# Editing a nanobody against kinesin light chain

The surface this nanobody covers is a stretch of helices and short loops on a kinesin light chain from Sordariomyceta, where tryptophans lie among polar and charged side chains.

Target sequence: MLTSIGNLASTFWKQGRWEEAEKLNIRVLEARKTKLGANHPDTLVSMGNLASTYRIQGRWKEAEKLEVQALEMSKMKLGTDHPDTLASMNDLAGIYWDSTRFEEAKTLMRHCVQLRGVRLGDKHLDYLSAAKTLARWES

Starting nanobody: EVQLVESGGGLVQAGGSLGLSCSASGLVTEDTLLGWYRQAPGKQREFVARILNPESIKYADTVKGRFTISRDNAKNTVYLQMNSLKPEDTAVYYCSSVNPSFEWYWGQGTLVTVSS

Here is the predicted structure of the unmutated complex.
Amino acid sequence: MLTSIGNLASTFWKQGRWEEAEKLNIRVLEARKTKLGANHPDTLVSMGNLASTYRIQGRWKEAEKLEVQALEMSKMKLGTDHPDTLASMNDLAGIYWDSTRFEEAKTLMRHCVQLRGVRLGDKHLDYLSAAKTLARWES
Amino acid sequence: EVQLVESGGGLVQAGGSLGLSCSASGLVTEDTLLGWYRQAPGKQREFVARILNPESIKYADTVKGRFTISRDNAKNTVYLQMNSLKPEDTAVYYCSSVNPSFEWYWGQGTLVTVSS
């Protein structure tokens, strides 16, 4: 699933077609909700994809709504320290930062960094990326 | 890592023009999405313009026809030419960059004040 997201994002990135990606992602999300259910892992991925397209467009409230829903479902289905849950936490912190909710962003990123350190170790690229981001935000 | 520094802000009368620039240092490539956002007092930060390449440019509806975004990849610089300025354009203008890995960077901002 991450590979499919990366391929689509890279293609639309080079073409600048984020509004078309939004329309497609909306259709996919609604179809997955209907066919698979709101809590299905594929539905959660679709929510994250749509949140990313809203984030690129500066639509912070719409991105936040989707990412909060995805994070809460990921906590329930996968656990609070699962790598996918931590990825959602990282993305939500970014949305807070971009919308100038700096203290909320830092609080969430500190938690993400702590859990990534425990779960993945301090040499893992995801840990290092989050730690660098947090350091930049706190400087 | 990317560092962004805006310049060109200042005081301008309504109807006037002002050009902003943003120098990027660090890893900026042709695949880096560059943009301008603004935040007026008491308001949420809002999108103004973004550019990937000359065929991939987007403007907010409130600035279409008045603002022009461009980039110079040799200088790692993005520009915002603002014409026909209105008091409603008064804001701190922020440069942004987003790479294909979705790493976001923001400048510190430059103040534009449009007096009536």

Every structure and outcome here is computed, not measured. Numbering runs sequentially along each chain rather than following an antibody scheme. All edits are to the binder, and each round is compared with the working design, the best so far.

## Round 1: p.Asp31Asn, p.Ser56Tyr, p.Asn99Tyr, p.Tyr105Phe

If you make these four edits, predicted binding drops sharply. Originally, binder Asp31 hydrogen-bonds to target Trp13 through a backbone contact, Ser56 bonds to the backbone of target Gln15, and Tyr105 rests against target Arg136. The variant cannot be placed reliably, so the cause is unclear.

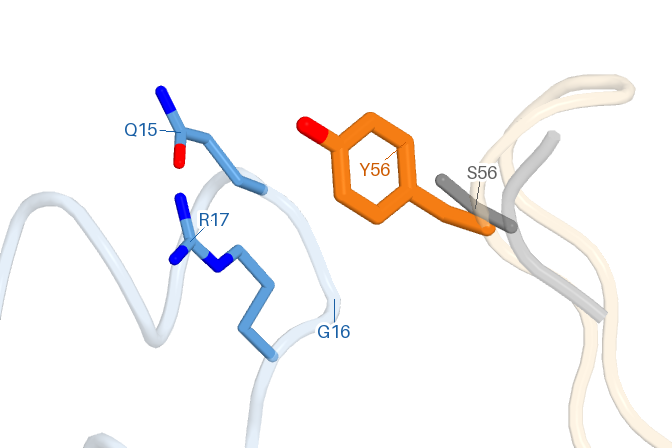
p.Ser56Tyr near target Gln15, Gly16 and Arg17, with the old side chain gray, the new one orange and target residues blue. Each close-up shows one of several predicted models, with close polar atoms joined by dashes; the description keeps to bonds found in a majority of the models.

## Round 2: p.Arg50Tyr, p.Asn99Thr

When this pair is introduced, the modelled complex is tighter. In CDR2, Tyr50 keeps arginine's packing on target Trp18 and adds target Ile56, plausibly because a broad ring suits both nonpolar surfaces. In CDR3, residue 99 only grazes target Trp13 either way. Neither edit is isolated, and both enter the working design.

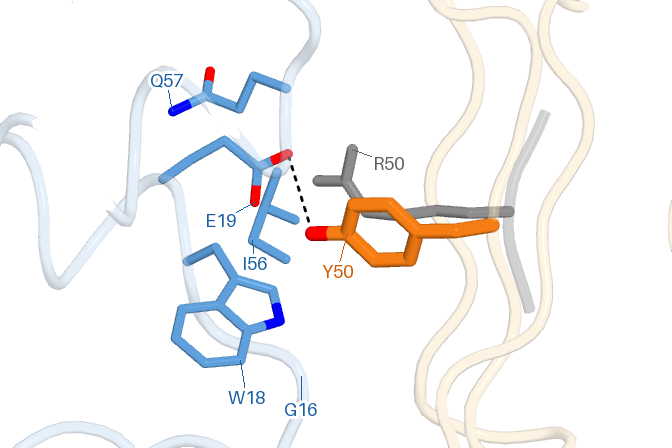
p.Arg50Tyr near target Trp18, Ile56 and Gln57.

## Round 3: p.Tyr50Arg, p.Ser56Val, p.Ser101Gly, p.Trp104Phe

Note on these edits: predicted binding goes up. The restored Arg50 forms a salt bridge with target Glu19, while Val56 trades a hydrogen bond for packing on target Gln15 and Gly16. The smaller Phe104 holds target Arg55 and Ile56 but releases target Asp98 and Arg136. Binder residue 101 has no lasting contact before or after. All four carry forward, with no single one credited.

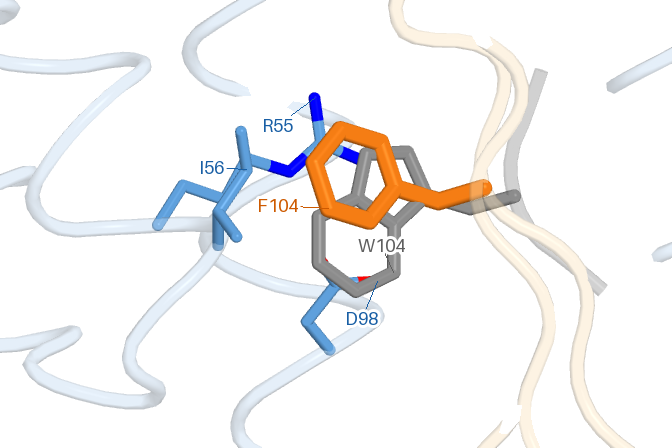
p.Trp104Phe beside target Arg55, Ile56 and Asp98.

## Round 4: p.Val56Ser

If you return this CDR2 position to serine, predicted binding rises. Ser56 still packs on target Gly16 and regains the hydrogen bond to the backbone of target Gln15. A small hydroxyl probably suits this exposed backbone better than valine's methyl groups. Elsewhere, binder Tyr37 settles against target Gly58, though binder Asp31 loses its bonds. The working design takes this edit.

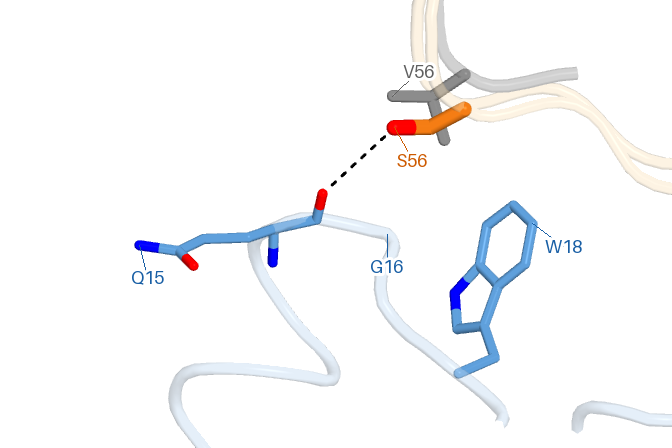
p.Val56Ser near target Gln15, Gly16 and Trp18.

## Round 5: p.Leu52Tyr

When tyrosine is introduced here, the modelled complex is weaker. Leu52, in CDR2, only skims the target, whereas Tyr52 packs on target Trp13, Lys14 and Trp18. However, binder Ser56 loses its hydrogen bond, suggesting that the larger ring displaces its neighbours. Leucine stays.

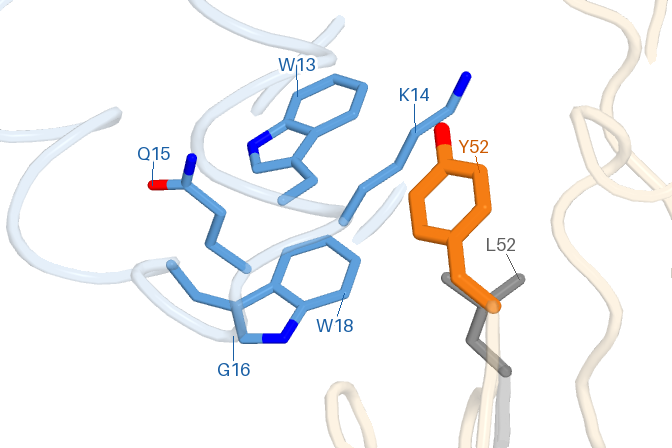
p.Leu52Tyr near target Trp13, Lys14 and Trp18.

## Round 6: p.Arg50Lys, p.Leu52Phe, p.Phe104Tyr, p.Tyr105Pro

Note on this set: predicted binding falls steeply. The edits replace Arg50, which packs on target Trp18 and Gln57, along with Leu52 and two contacting CDR3 rings. Proline also restricts the backbone, but without a dependable pose no edit can be blamed.

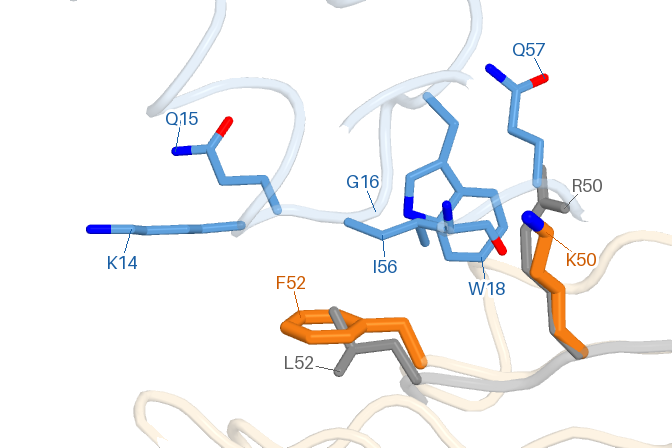
p.Leu52Phe and p.Arg50Lys laid onto the earlier design's pose, near target Gln15, Trp18 and Gln57.

## Round 7: p.Arg50Thr

If you make this edit alone, predicted binding goes far down. Arginine lies against target Trp18 and Gln57, while threonine hardly reaches Trp18. Since tyrosine also features in an improved design, reach may matter more here than charge. Arginine remains.

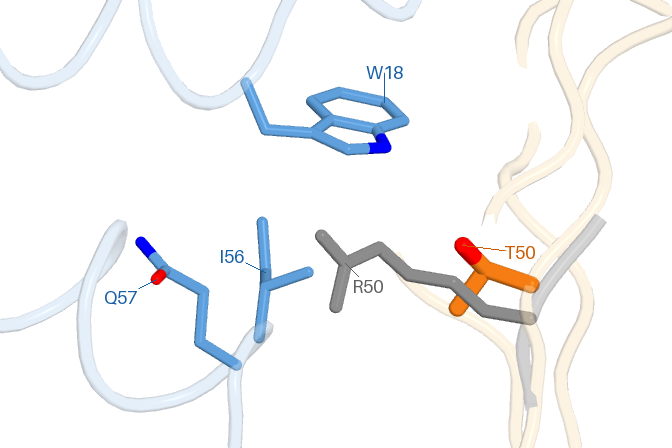
p.Arg50Thr near target Trp18, Ile56 and Gln57.

## Round 8: p.Leu52Ile, p.Ile57Phe, p.Phe102Tyr, p.Phe104Trp

When these are introduced, the modelled complex is much weaker. Ile52 packs on target Trp13, Lys14 and Trp18, Tyr102 adds target Ser52, and Trp104 adds target Trp60 and Asp98. Binder residue 57 stays clear of the target. Meanwhile, binder Val98 leaves target Ile56 and framework packing slips, so the added bulk may disturb the overall fit.

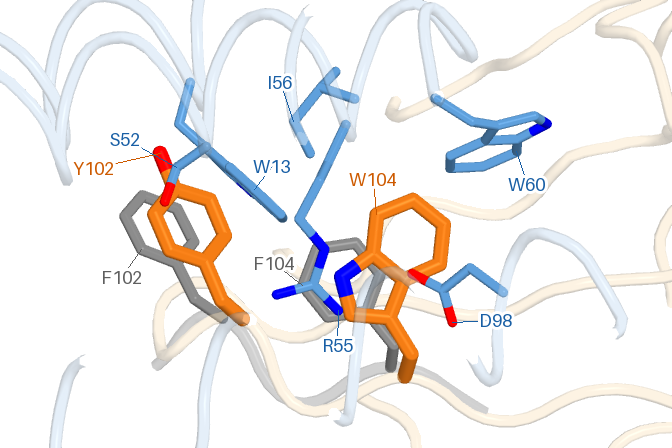
p.Phe104Trp and p.Phe102Tyr near target Trp13, Ser52, Ile56 and Trp60.

## Round 9: p.Arg50Asn, p.Leu52Val

Note on this pair: predicted binding drops heavily. Asn50 packs on and hydrogen-bonds to target Trp18 but misses target Gln57, and Val52 merely brushes target Lys14. This fits a need for reach at binder position 50, though either edit could be responsible.

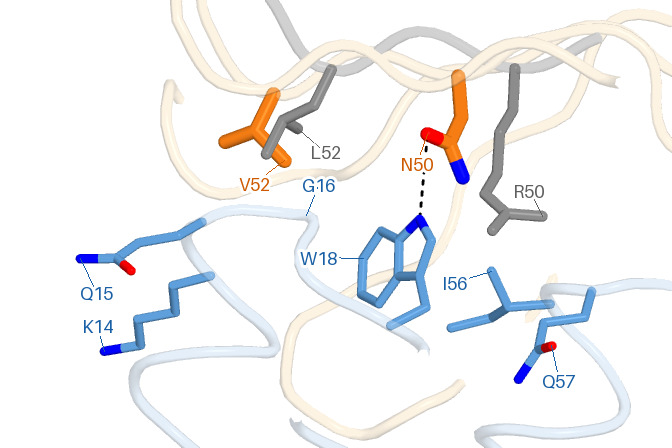
p.Arg50Asn and p.Leu52Val near target Lys14, Trp18 and Gln57.

## Round 10: p.Leu52Ser

If you put serine here, predicted binding falls a long way. Leucine's light touch on four target residues shrinks to Gln15 alone, and binder Arg50 leaves target Gln57. With tyrosine also disfavored, leucine may act as a spacer whose size positions CDR2.

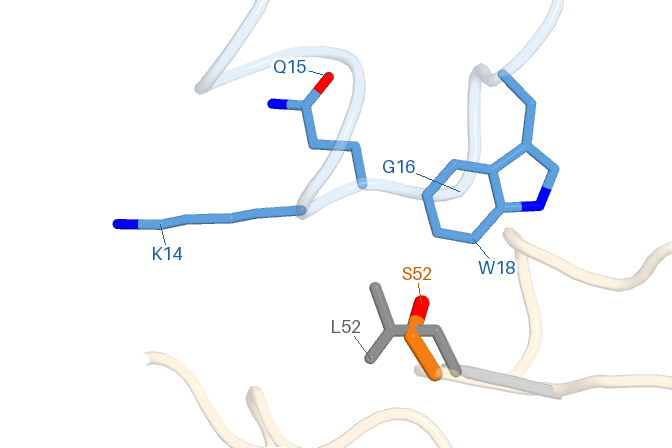
p.Leu52Ser near target Lys14, Gln15, Gly16 and Trp18.

## Round 11: p.Thr29Ser, p.Ser56Asn, p.Pro100Met, p.Glu103Gln

When this group is introduced, the modelled complex is far weaker. Asn56 packs on target Gln15 but lacks serine's hydrogen bond. Met100 makes new contact with target Ser10 and Trp13, while binder residues 29 and 103 remain unengaged. The lost bond may contribute, as may freeing CDR3 from proline's constraint.

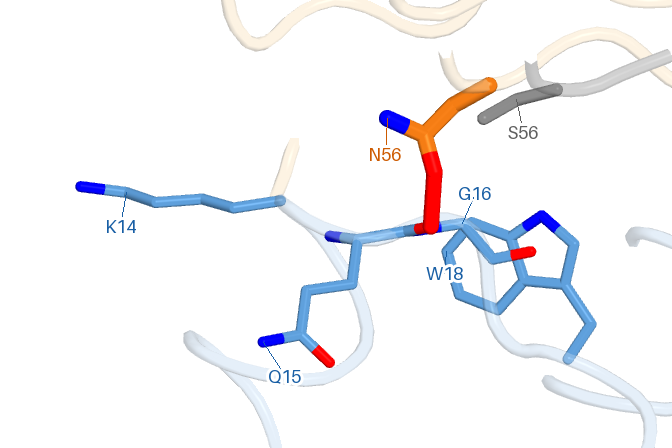
p.Ser56Asn near target Gln15, Gly16 and Trp18.

## Round 12: p.Ile57Leu, p.Val98Trp, p.Phe102Val, p.Phe104Lys

Note on these four: predicted binding declines sharply. In the working design, binder Val98, Phe102 and Phe104 all pack on target Ile56. Changing their sizes and adding a charge plausibly disrupts this nonpolar cluster, but no trustworthy pose emerges to confirm it.

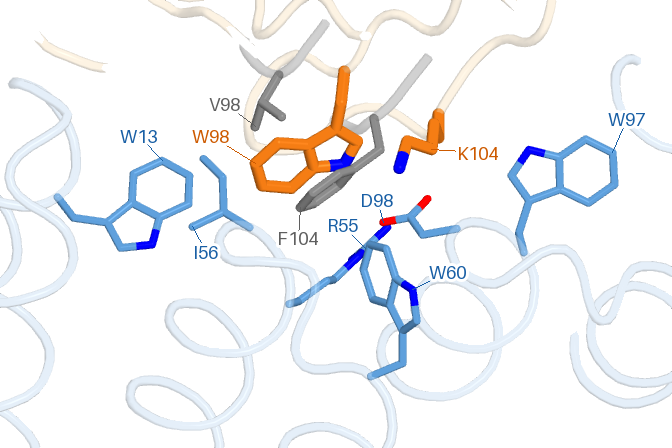
p.Phe104Lys and p.Val98Trp near target Trp13, Arg55, Ile56 and Trp60.

## Round 13: p.Leu52Gln, p.Phe102Pro

If you make both edits, predicted binding is greatly reduced. Gln52, like leucine, only grazes the target. Pro102 keeps target Trp13 and gains target Ser52 and Arg55, including a backbone hydrogen bond to the latter, but abandons target Ile56. Losing that nonpolar cover may outweigh the gains, though the edits are not separated.

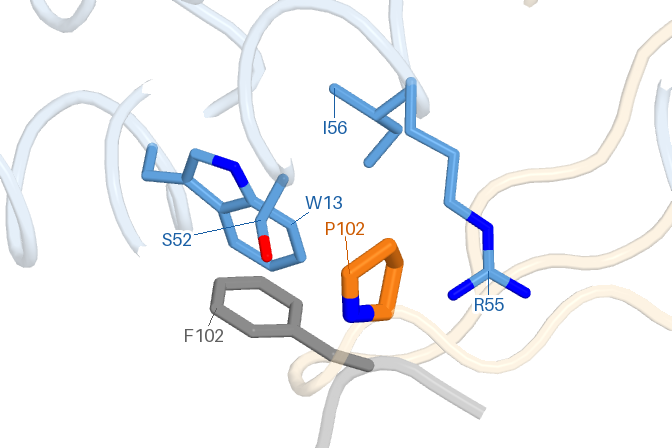
p.Phe102Pro near target Trp13, Ser52, Arg55 and Ile56.

## Round 14: p.Ile57Phe, p.Tyr105Thr

When these two are introduced, the modelled complex is much weaker. Tyr105 packs on target Arg136, a pairing that can offer cation–π attraction, whereas Thr105 makes no stable contact. Binder residue 57 stays off the interface, although an indirect effect remains possible.

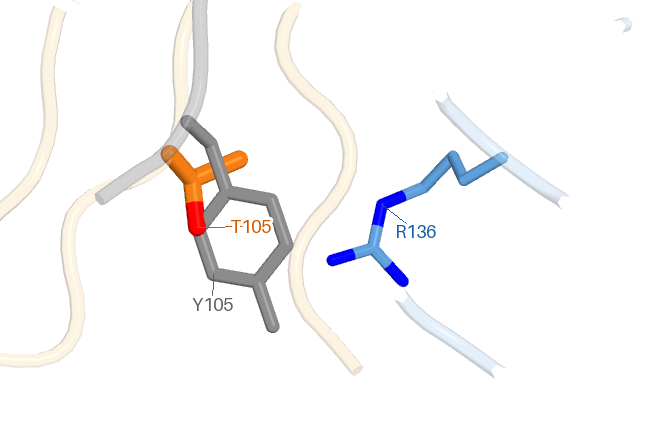
p.Tyr105Thr beside target Arg136.

## Round 15: p.Ser56Asp, p.Lys58Leu

Note on these edits: predicted binding goes down steeply. They remove the serine that bonds to target Gln15 and the lysine that forms a salt bridge with target Glu19. Aspartate might also repel that glutamate, but the variant has no reliable pose to check.

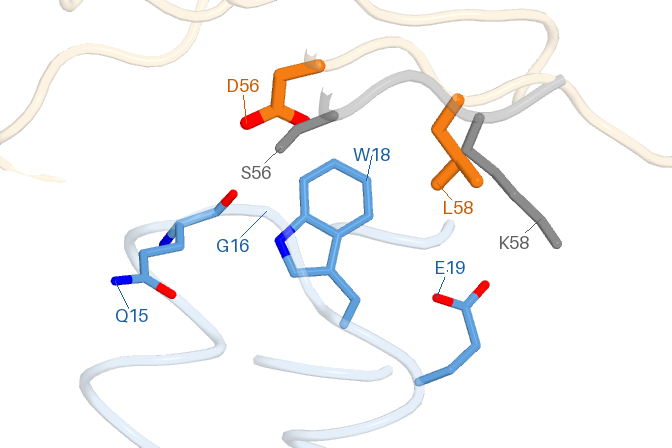
p.Ser56Asp and p.Lys58Leu near target Gln15, Gly16, Trp18 and Glu19.

## The resulting nanobody

The best design overall comes from round 4 and differs from the start by p.Asn99Thr, p.Ser101Gly and p.Trp104Phe, none tested alone. Its predicted binding is far better than the start's, with moderate confidence in the modelled interface.

Final sequence: EVQLVESGGGLVQAGGSLGLSCSASGLVTEDTLLGWYRQAPGKQREFVARILNPESIKYADTVKGRFTISRDNAKNTVYLQMNSLKPEDTAVYYCSSVTPGFEFYWGQGTLVTVSS

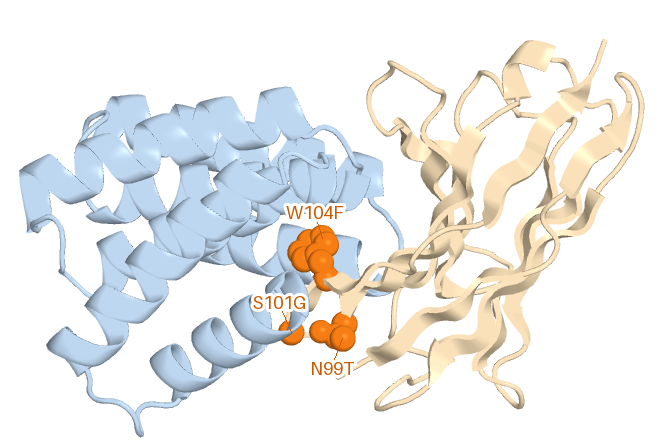
The whole final complex, target pale blue and binder pale orange, with side chains that differ from the start as orange spheres.

## What this target wants from a binder

The predictions favor nonpolar cover for target Ile56 from binder Val98, Phe102 and Phe104, with an aromatic residue at binder position 105 against target Arg136. In CDR2 they favor a long side chain at 50 over target Trp18, leucine at 52, a small hydroxyl at 56 for the backbone of target Gln15, and a positive charge at 58 facing target Glu19.

The unedited framework residues Tyr37, Arg45 and Trp106 surround target Trp60. Binder Tyr37 loses its packing on target Gly58 in every variant after round 4 that has a reliable pose, perhaps signalling a shifted fit. The predictions argue against shortening binder residue 50, moving far from leucine's size at 52, or adding bulk for new contacts at the expense of existing ones.